The target was cytochrome b pre-mRNA-processing protein 3 from Hyphomicrobiales, in a sequence that may represent one domain of the protein.

Target sequence: MGWFKSRKRQERERAAVLYGATAAASRHPQLYEEFGVDDTVDGRFEMLSLHLFAVVHRLTFGPDPEPELARLTTEAFVVDMDATYRDIGVSDRRIPKRMKTLFSSYGGRLGAYGSALSAEGDALEGAIARNIFVGESDSGASRRLARYLRALLAWLDDVPSATLKDGRIVFPDPISLVAENS

The binding site lay across several helices and combined hydrophobic side chains, small residues and charged groups. The starting design was a helical minibinder of 67 residues.

Starting binder sequence: MEDIIEELEELLKEVPDYDDPPDYILEIFEELMDELEKSDDKVKRKYIEFELEVLIEMLEDYIEEED

Predicted complex (target, then binder):
């Protein structure tokens, strides 16, 4: 029993490293400076969710899938956001509603991007526009971010699952990734 | 699906009577079950099942921390 708990702790620790790398990629300045995403709390949530979607999708539907790692990476996200809300002063009474909204919004993004990715045409551009560019319709920004997400997914497919399980990966910068996969 | 429901029911039996699990986990679980019953999109259903399994793992962690 103790060695099962120790193995599970190690898996959670590796998933937290993968989450950290994913979160760092979502904060890359190019997304906000060159891809039209507002550098606000909402824009940062959308970029984090987009990158988590890419990683979770790779681990779920990609080569040599690792569904437990995908779940633990999402769990690390939930833990990080709970801590973040508390650090910025959200009261204990308000945490449950904030966490419910967060998880539901994140889950909605997984479903929306997953369905759009499997559909034909410009469904992905549409999902991006509705979720990220609300109130401003800019098909150019949505197309560019869709190209980025497709390039990111292709890049992740080429990362061996063993490397993802180790969690010590370095995401390429968004501009280079789109240029290399044009 | 029935495996996920059975797992939730088993875990809820392990929560001590004097403790409550985090309320938002149970609320999301109920909402996801409703969404799963309504959706015919296979990819969306796969992600709903993924989300339910994450909630199960979070509840398991909650129970372990109470030990």
């Amino acid at each position: 029993m103790g060695w099962f708990k120790s193995r599970k702790r190690q898996e959670r620790e590796r998933a937290a490293v993968l989450y950290g790398a994913t979160a760092a990629a979502s904060r890359h300045p190019q997304l906000y400076e060159e891809f039209g995403v507002d550098d606000t709390v909402d824009g940062r949530f959308e970029m984090l969710s987009l990158h988590l979607f890419a990683v979770v999708h790779r681990l779920t539907f990609g080569p040599d899938p690792e569904p437990e790692l995908a779940r633990l990476t999402t769990e690390a996200f939930v833990v990080d956001m709970d801590a973040t809300y508390r650090d910025i002063g959200v009261s204990d009474r308000r945490i449950p509603k904030r966490m419910k909204t967060l998880f539901s919004s994140y889950g909605g993004r997984l479903g929306a991007y997953g369905s759009a990715l499997s559909a034909e045409g410009d469904a992905l551009e549409g999902a991006i526009a509705r979720n990220i560019f609300v109130g401003e319709s800019d098909s150019g920004a949505s197309r560019r971010l869709a190209r980025y997400l497709r390039a990111l997914l292709a890049w992740l497919d080429d990362v061996p699952s063993a490397t993802l399980k180790d969690g010590r990966i370095v995401f390429p910068d968004p501009i280079s990734l789109v240029a290399e996969n044009s | 699906m029935e495996d996920i429901i059975e797992e939730l029911e088993e875990l809820l039996k392990e929560v001590p009577d004097y403790d409550d699990p985090p309320d938002y986990i149970l609320e999301i679980f109920e909402e996801l079950m409703d969404e799963l019953e309504k959706s015919d999109d296979k990819v969306k259903r796969k992600y709903i099942e993924f989300e339910l399994e994450v909630l199960i793992e979070m509840l398991e962690d909650y129970i372990e921390e109470e030990d």

The binder's second helix lay against target Pro96, Met99, Lys100 and Phe103. Its third helix ran from target Phe61 and Gly114 toward Glu75 and Val78, and the preceding loop reached target Ser115. Each round altered the parent, meaning the best design so far. All structures and effects described here were computational predictions, with no experimental testing.

## Round 1: Leu55Phe

Leu55Phe, in the binder's third helix, was predicted to diminish binding sharply. Both leucine and phenylalanine packed against target Phe103, so the contacts alone did not explain the loss. The larger, more rigid ring may have fitted the available space poorly.

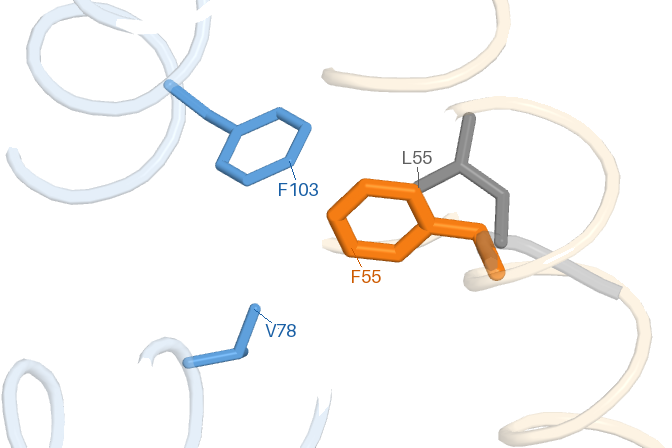
Leu55Phe beside target Val78 and Phe103, with the old side chain in gray, the new one in orange and target residues in blue. Throughout, dashed lines are the polar contacts of just the one model drawn; a bond that most other predictions lack is treated as absent in the text.

## Round 2: Lys44Val

Lys44Val, early in the third helix, was predicted to boost binding. The lysine had only grazed target Ser115, whereas valine packed against target Gly111, and binder Tyr47 added packing on target His57. Glycine leaves a helix surface exposed, which a compact nonpolar side chain probably covered better than a flexible, charged one. This design became the parent.

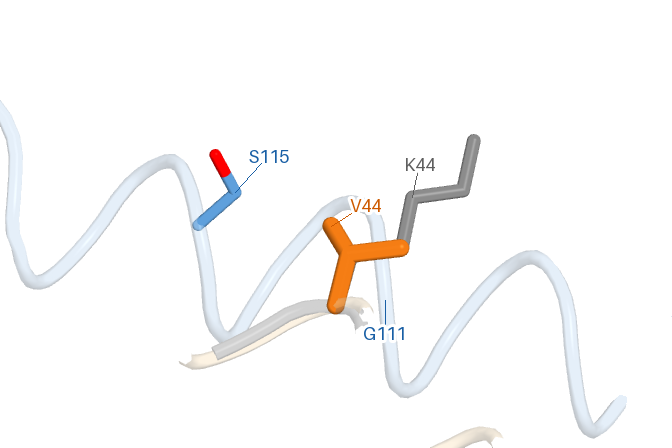
Lys44Val with target Gly111 and Ser115.

## Round 3: Phe50Gln

The Phe50Gln variant was expected to be a weaker binder. From the middle of the third helix, phenylalanine had packed against target Val56, Ala70, Arg71, Thr74 and Leu110. Glutamine gave these up for packing and a hydrogen bond with target Thr60, apparently a poor exchange for filling a largely nonpolar pocket.

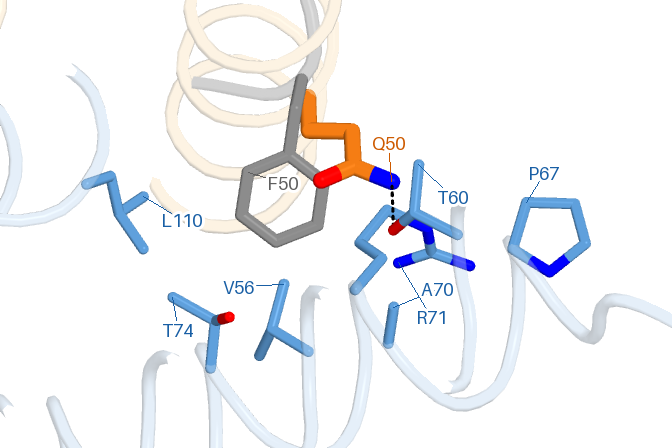
Phe50Gln with target Val56, Thr60, Ala70, Arg71, Thr74 and Leu110.

## Round 4: Asp41Ala

In the loop before the third helix, Asp41Ala was predicted to diminish binding greatly. Aspartate had formed a hydrogen bond with target Ser115, while alanine made no stable contact. Binder Val44 also lost its packing on target Gly111, suggesting that the aspartate helped to seat this end of the helix.

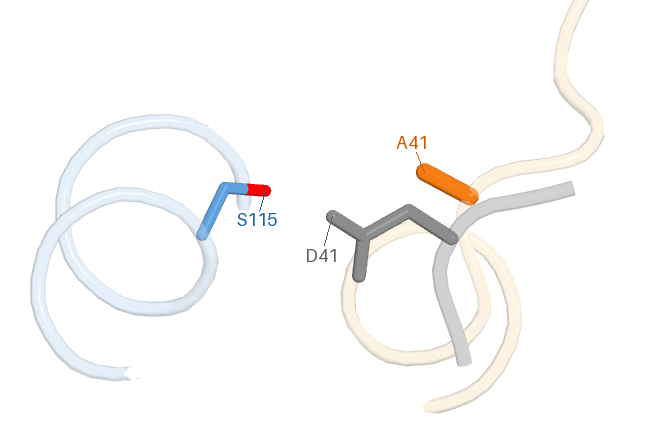
Asp41Ala with target Ser115.

## Round 5: Tyr24Glu

Tyr24Glu, in the second helix, left predicted binding essentially unchanged. Glutamate kept the tyrosine's packing on target Pro96 and Lys100 but lost Met99, and the salt bridge from binder Asp61 to target Arg12 disappeared. Neither the tyrosine ring nor that bridge seemed essential, but the parent was retained.

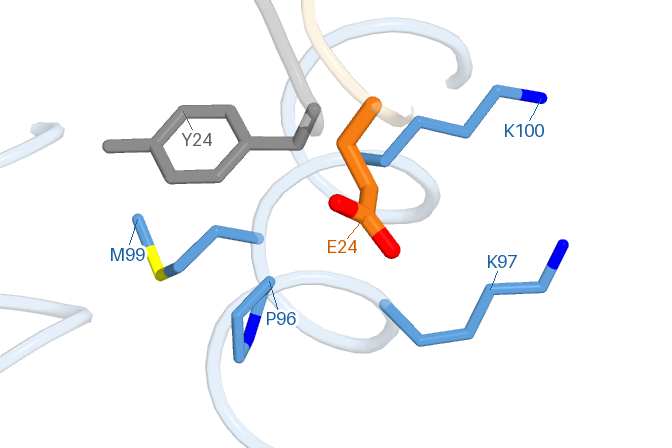
Tyr24Glu with target Pro96, Lys97, Met99 and Lys100.

## Round 6: Tyr24His, Glu27Gln and Glu57Lys

Together, Tyr24His, Glu27Gln and Glu57Lys were expected to bind about as well as the parent, which stayed in place. In the second helix, histidine traded target Met99 for Lys97, and glutamine only brushed target Lys100. In the third, Lys57 gave up the glutamate's salt bridge to target Arg71 and packed on target Glu75, exchanging a like-charge approach to Glu75 for one to target Arg12. Gains and losses may have cancelled.

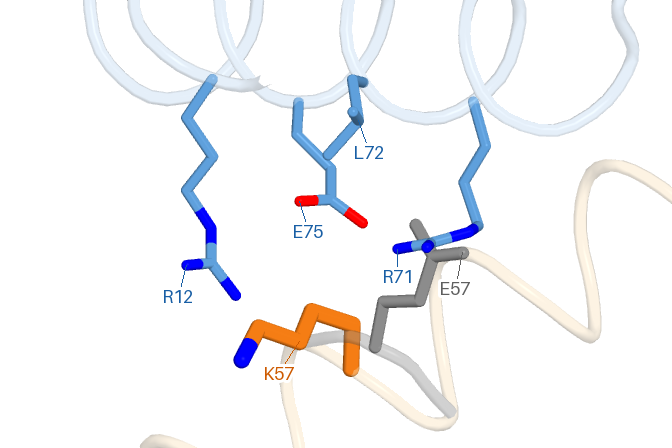
Glu57Lys with target Arg12, Arg71, Leu72 and Glu75.

## Round 7: Asp41Thr, Val43Asn and Glu57Tyr

A far weaker binder was expected from Asp41Thr, Val43Asn and Glu57Tyr combined. The binder could not be placed reliably, so its new contacts were unknown. The original residues had provided, respectively, the hydrogen bond to target Ser115, packing on target Phe61 and Gly114, and a salt bridge to target Arg71. Losing Asp41 was a plausible cause given round 4, but was not isolated here.

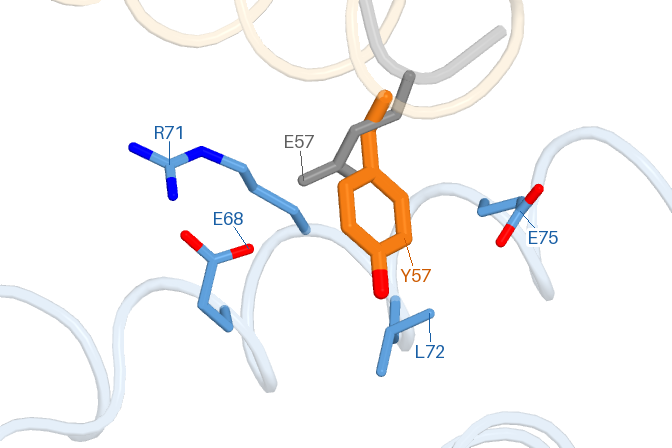
Glu57Tyr with target Glu68, Arg71, Leu72 and Glu75.

## Round 8: Glu51Pro

Glu51Pro was predicted to diminish binding severely. Glutamate had packed on target Phe103 and Gly107, and the variant had no dependable bound arrangement. Proline lacks the amide hydrogen needed for helical hydrogen bonding, so it probably distorted the middle of the third helix.

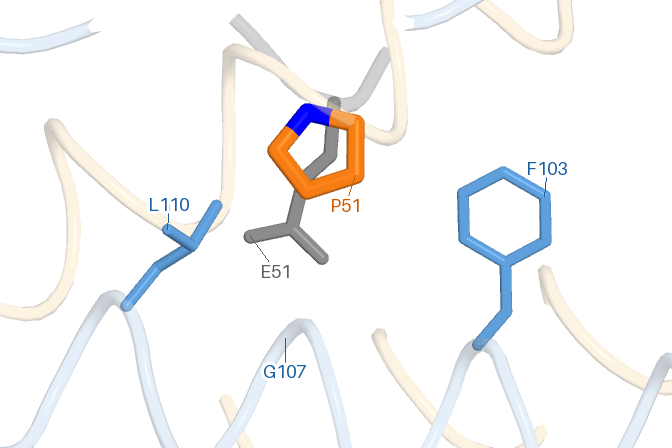
Glu51Pro with target Phe103, Gly107 and Leu110.

## Round 9: Glu51Tyr

With Glu51Tyr, the design was expected to be a weaker binder. Tyrosine kept the packing on target Phe103 and Gly107, formed hydrogen bonds to their backbone, and also reached target Tyr106 and Leu110. These additional contacts did not account for the result, although the ring may have been too bulky where the helices met.

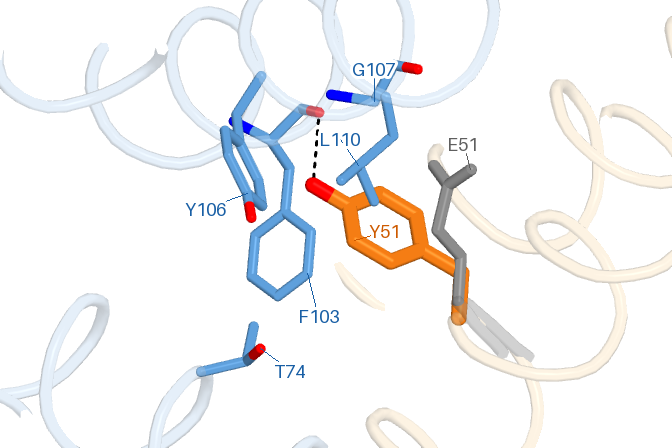
Glu51Tyr with target Thr74, Phe103, Tyr106, Gly107 and Leu110.

## Round 10: Leu55Ala

Leu55Ala was predicted to diminish binding. Alanine lost the leucine's packing on target Phe103, and binder Tyr47 no longer packed on target His57. Together with round 1, this suggested that position 55 needed enough bulk to reach Phe103, but less than an aromatic ring.

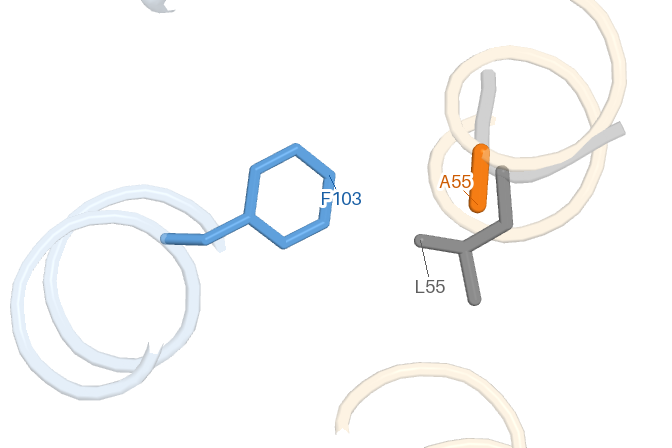
Leu55Ala with target Phe103.

## Round 11: Asp41Val

The loop substitution Asp41Val was expected to give a much weaker binder. Valine made only marginal contact with target Ser115 and could not reproduce the hydrogen bond. As with alanine, binder Val44 lost its packing on target Gly111, again pointing to an anchoring role for the aspartate.

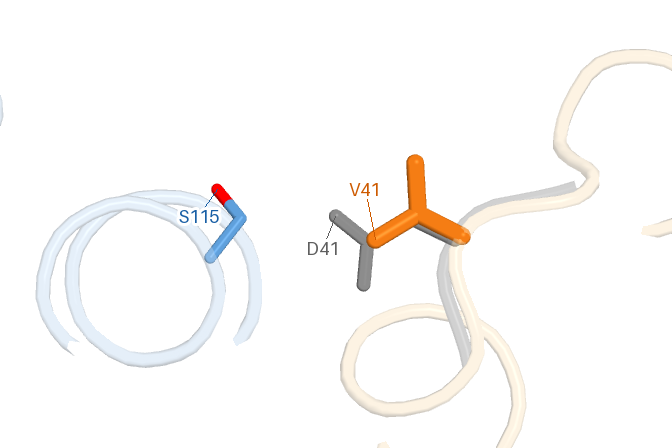
Asp41Val with target Ser115.

## Round 12: Phe50Trp

Phe50Trp was predicted to diminish binding markedly. Tryptophan retained the phenylalanine's partners and added target Tyr106, while binder Tyr47 lost its packing on target His57. The contacts offered little explanation for so large an effect, but the double ring may have overfilled the pocket.

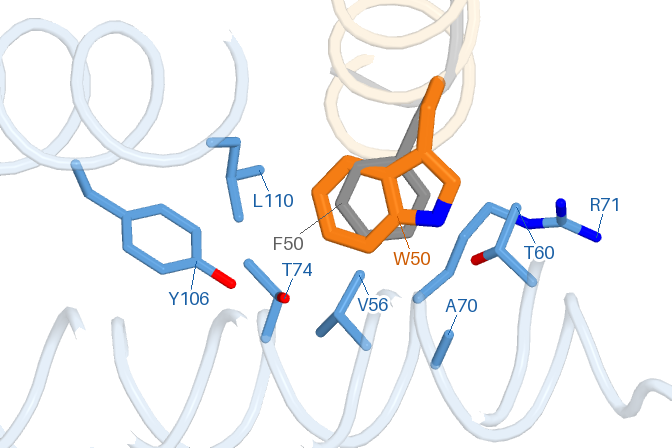
Phe50Trp with target Val56, Thr60, Ala70, Arg71, Thr74, Tyr106 and Leu110.

## Round 13: Asp61Thr

Late in the third helix, Asp61Thr made no appreciable difference to predicted binding. Aspartate had formed a salt bridge with target Arg12 while lying near the like-charged target Glu75. Threonine hydrogen-bonded to both, and binder Glu57 and Glu64 took up salt bridges with Arg12. This polar edge appeared adaptable, and the parent was kept.

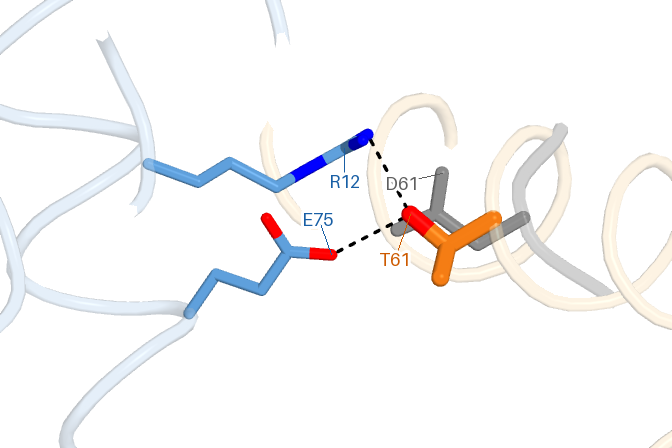
Asp61Thr with target Arg12 and Glu75.

## Round 14: Tyr24Trp, Glu57Leu and Met58Leu

The combination of Tyr24Trp, Glu57Leu and Met58Leu was expected to yield a stronger binder. Tryptophan kept target Pro96, Met99 and Lys100 and extended to Val78 and Phe103, while binder Ile28 gained packing on target Ser104. Leu57 still packed on target Arg71, giving up the salt bridge but removing the like-charge approach to target Glu75. Leu58 packed on target Val78, which methionine had touched only lightly in the parent.

Better nonpolar coverage and less repulsion may both have contributed, and no single substitution could be credited. All three were carried forward in the new parent.

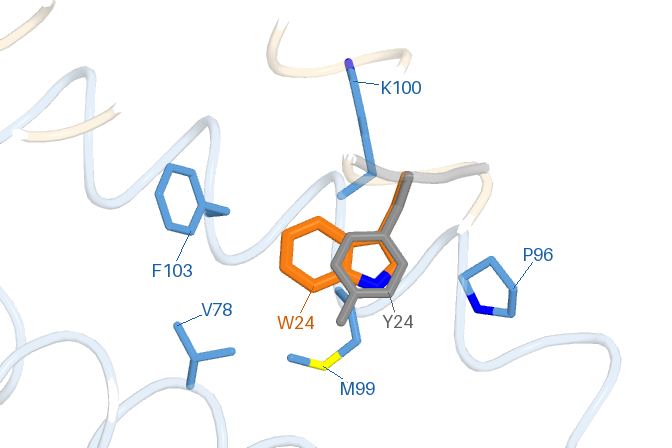
Tyr24Trp with target Val78, Pro96, Met99, Lys100 and Phe103.

## Round 15: Asp41Thr, Phe50Val and Glu51Trp

Asp41Thr, Phe50Val and Glu51Trp were jointly predicted to diminish binding drastically. No trustworthy complex emerged from which to read contacts. The substitutions removed the aspartate bonded to target Ser115, shrank the side chain in the pocket by target Val56 and Leu110, and added bulk where glutamate had faced target Gly107. Earlier rounds made each a possible cause.

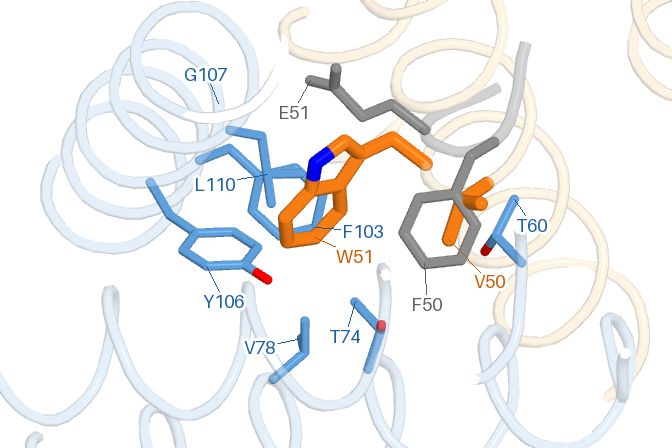
Glu51Trp and Phe50Val with target Thr60, Thr74, Val78, Phe103, Tyr106, Gly107 and Leu110.

## Round 16: Val43Ile, Glu51Met and Leu55Ala

The design carrying Val43Ile, Glu51Met and Leu55Ala was expected to be a weaker binder. Isoleucine added target Ser115 to the valine's contacts, and methionine added target Tyr106 and Leu110 to the glutamate's. Alanine, however, scarcely reached target Phe103, and binder Trp24 lost target Val78. Leu55Ala might have sufficed to cause the decline, as in round 10, leaving the other two effects unresolved.

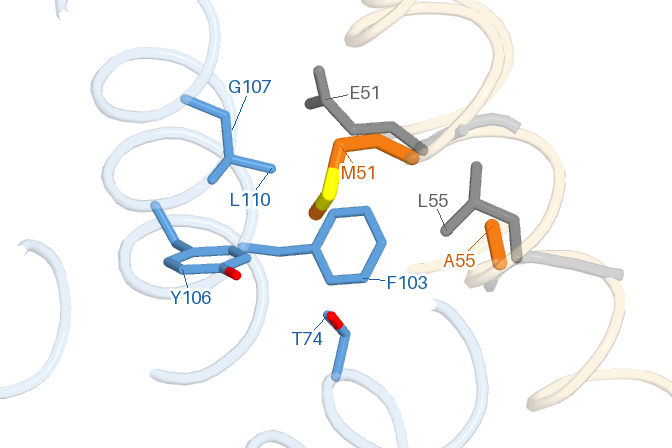
Glu51Met and Leu55Ala with target Thr74, Phe103, Tyr106, Gly107 and Leu110.

## Round 17: Ile28Glu, Phe50Tyr and Leu55Ala

Introducing Ile28Glu, Phe50Tyr and Leu55Ala was predicted to diminish binding. In the second helix, Glu28 replaced packing on target Lys100 with a salt bridge. Tyr50 preserved the pocket contacts and added hydrogen bonds to target Thr74 and the backbone of Ala70, while Ala55 largely lost target Phe103. The new polar interactions gave no net benefit in this combination, though their separate effects were unknown.

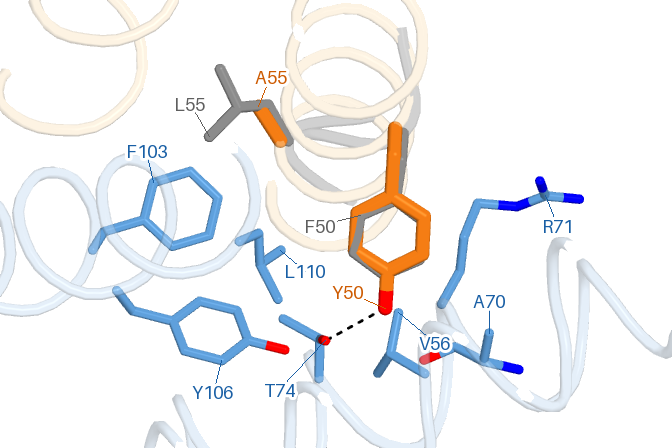
Phe50Tyr and Leu55Ala with target Val56, Ala70, Arg71, Thr74, Phe103, Tyr106 and Leu110.

## Round 18: Leu55Ala

Made alone on the round 14 parent, Leu55Ala was again expected to give a weaker binder. Packing on target Phe103 dwindled to a slight touch, and binder Ile28 and Glu31 lost their packing and hydrogen bond, respectively, with target Ser104. Leucine may therefore have helped position the second helix. This substitution alone could have explained the declines in rounds 16 and 17.

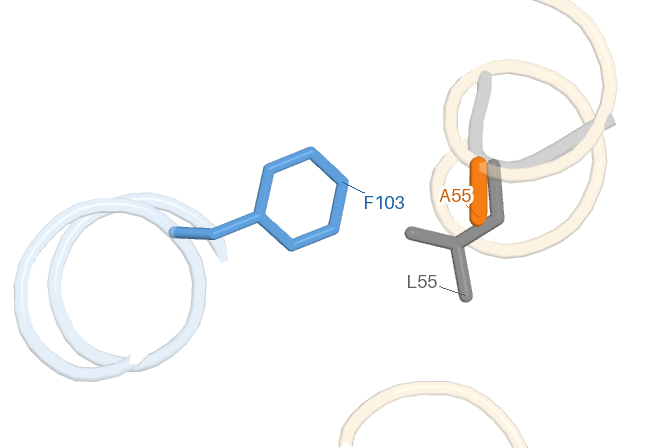
Leu55Ala with target Phe103.

## What the predictions favored

The best design came from round 14 and carried Tyr24Trp, Lys44Val, Glu57Leu and Met58Leu. Its interface was modelled with confidence, and it was expected to be a stronger binder than the starting design.

Final binder sequence: MEDIIEELEELLKEVPDYDDPPDWILEIFEELMDELEKSDDKVVRKYIEFELEVLILLLEDYIEEED

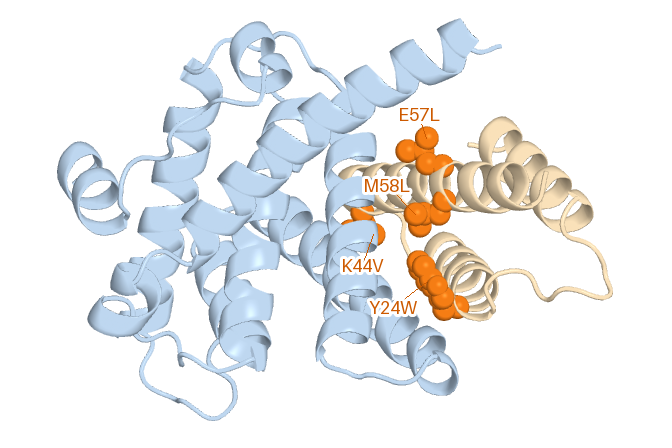
The final complex, with the target in pale blue, the binder in pale orange and side chains that differ from the start as orange spheres.

The predictions favored a binder with closely fitted side chains along its third helix: phenylalanine at position 50 in the pocket by target Val56 and Leu110, leucine at 55 against target Phe103, and valine at 44 over target Gly111. Aspartate at 41, hydrogen-bonded to target Ser115, appeared to anchor the loop. Tryptophan at 24 and leucines at 57 and 58 were favored as a group, covering the target's surface from Arg71 and Val78 to Pro96. Binder Tyr47 and Val54 also packed centrally but were never varied, while positions 24, 27, 57 and 61 tolerated some polar alternatives.

The changes to avoid were nonpolar replacements for binder Asp41, glutamine or tryptophan at 50, proline or tyrosine in place of Glu51, and alanine or phenylalanine at 55. At the center of this site, the predictions seemed to reward a side chain's fit more than the number of target residues it touched.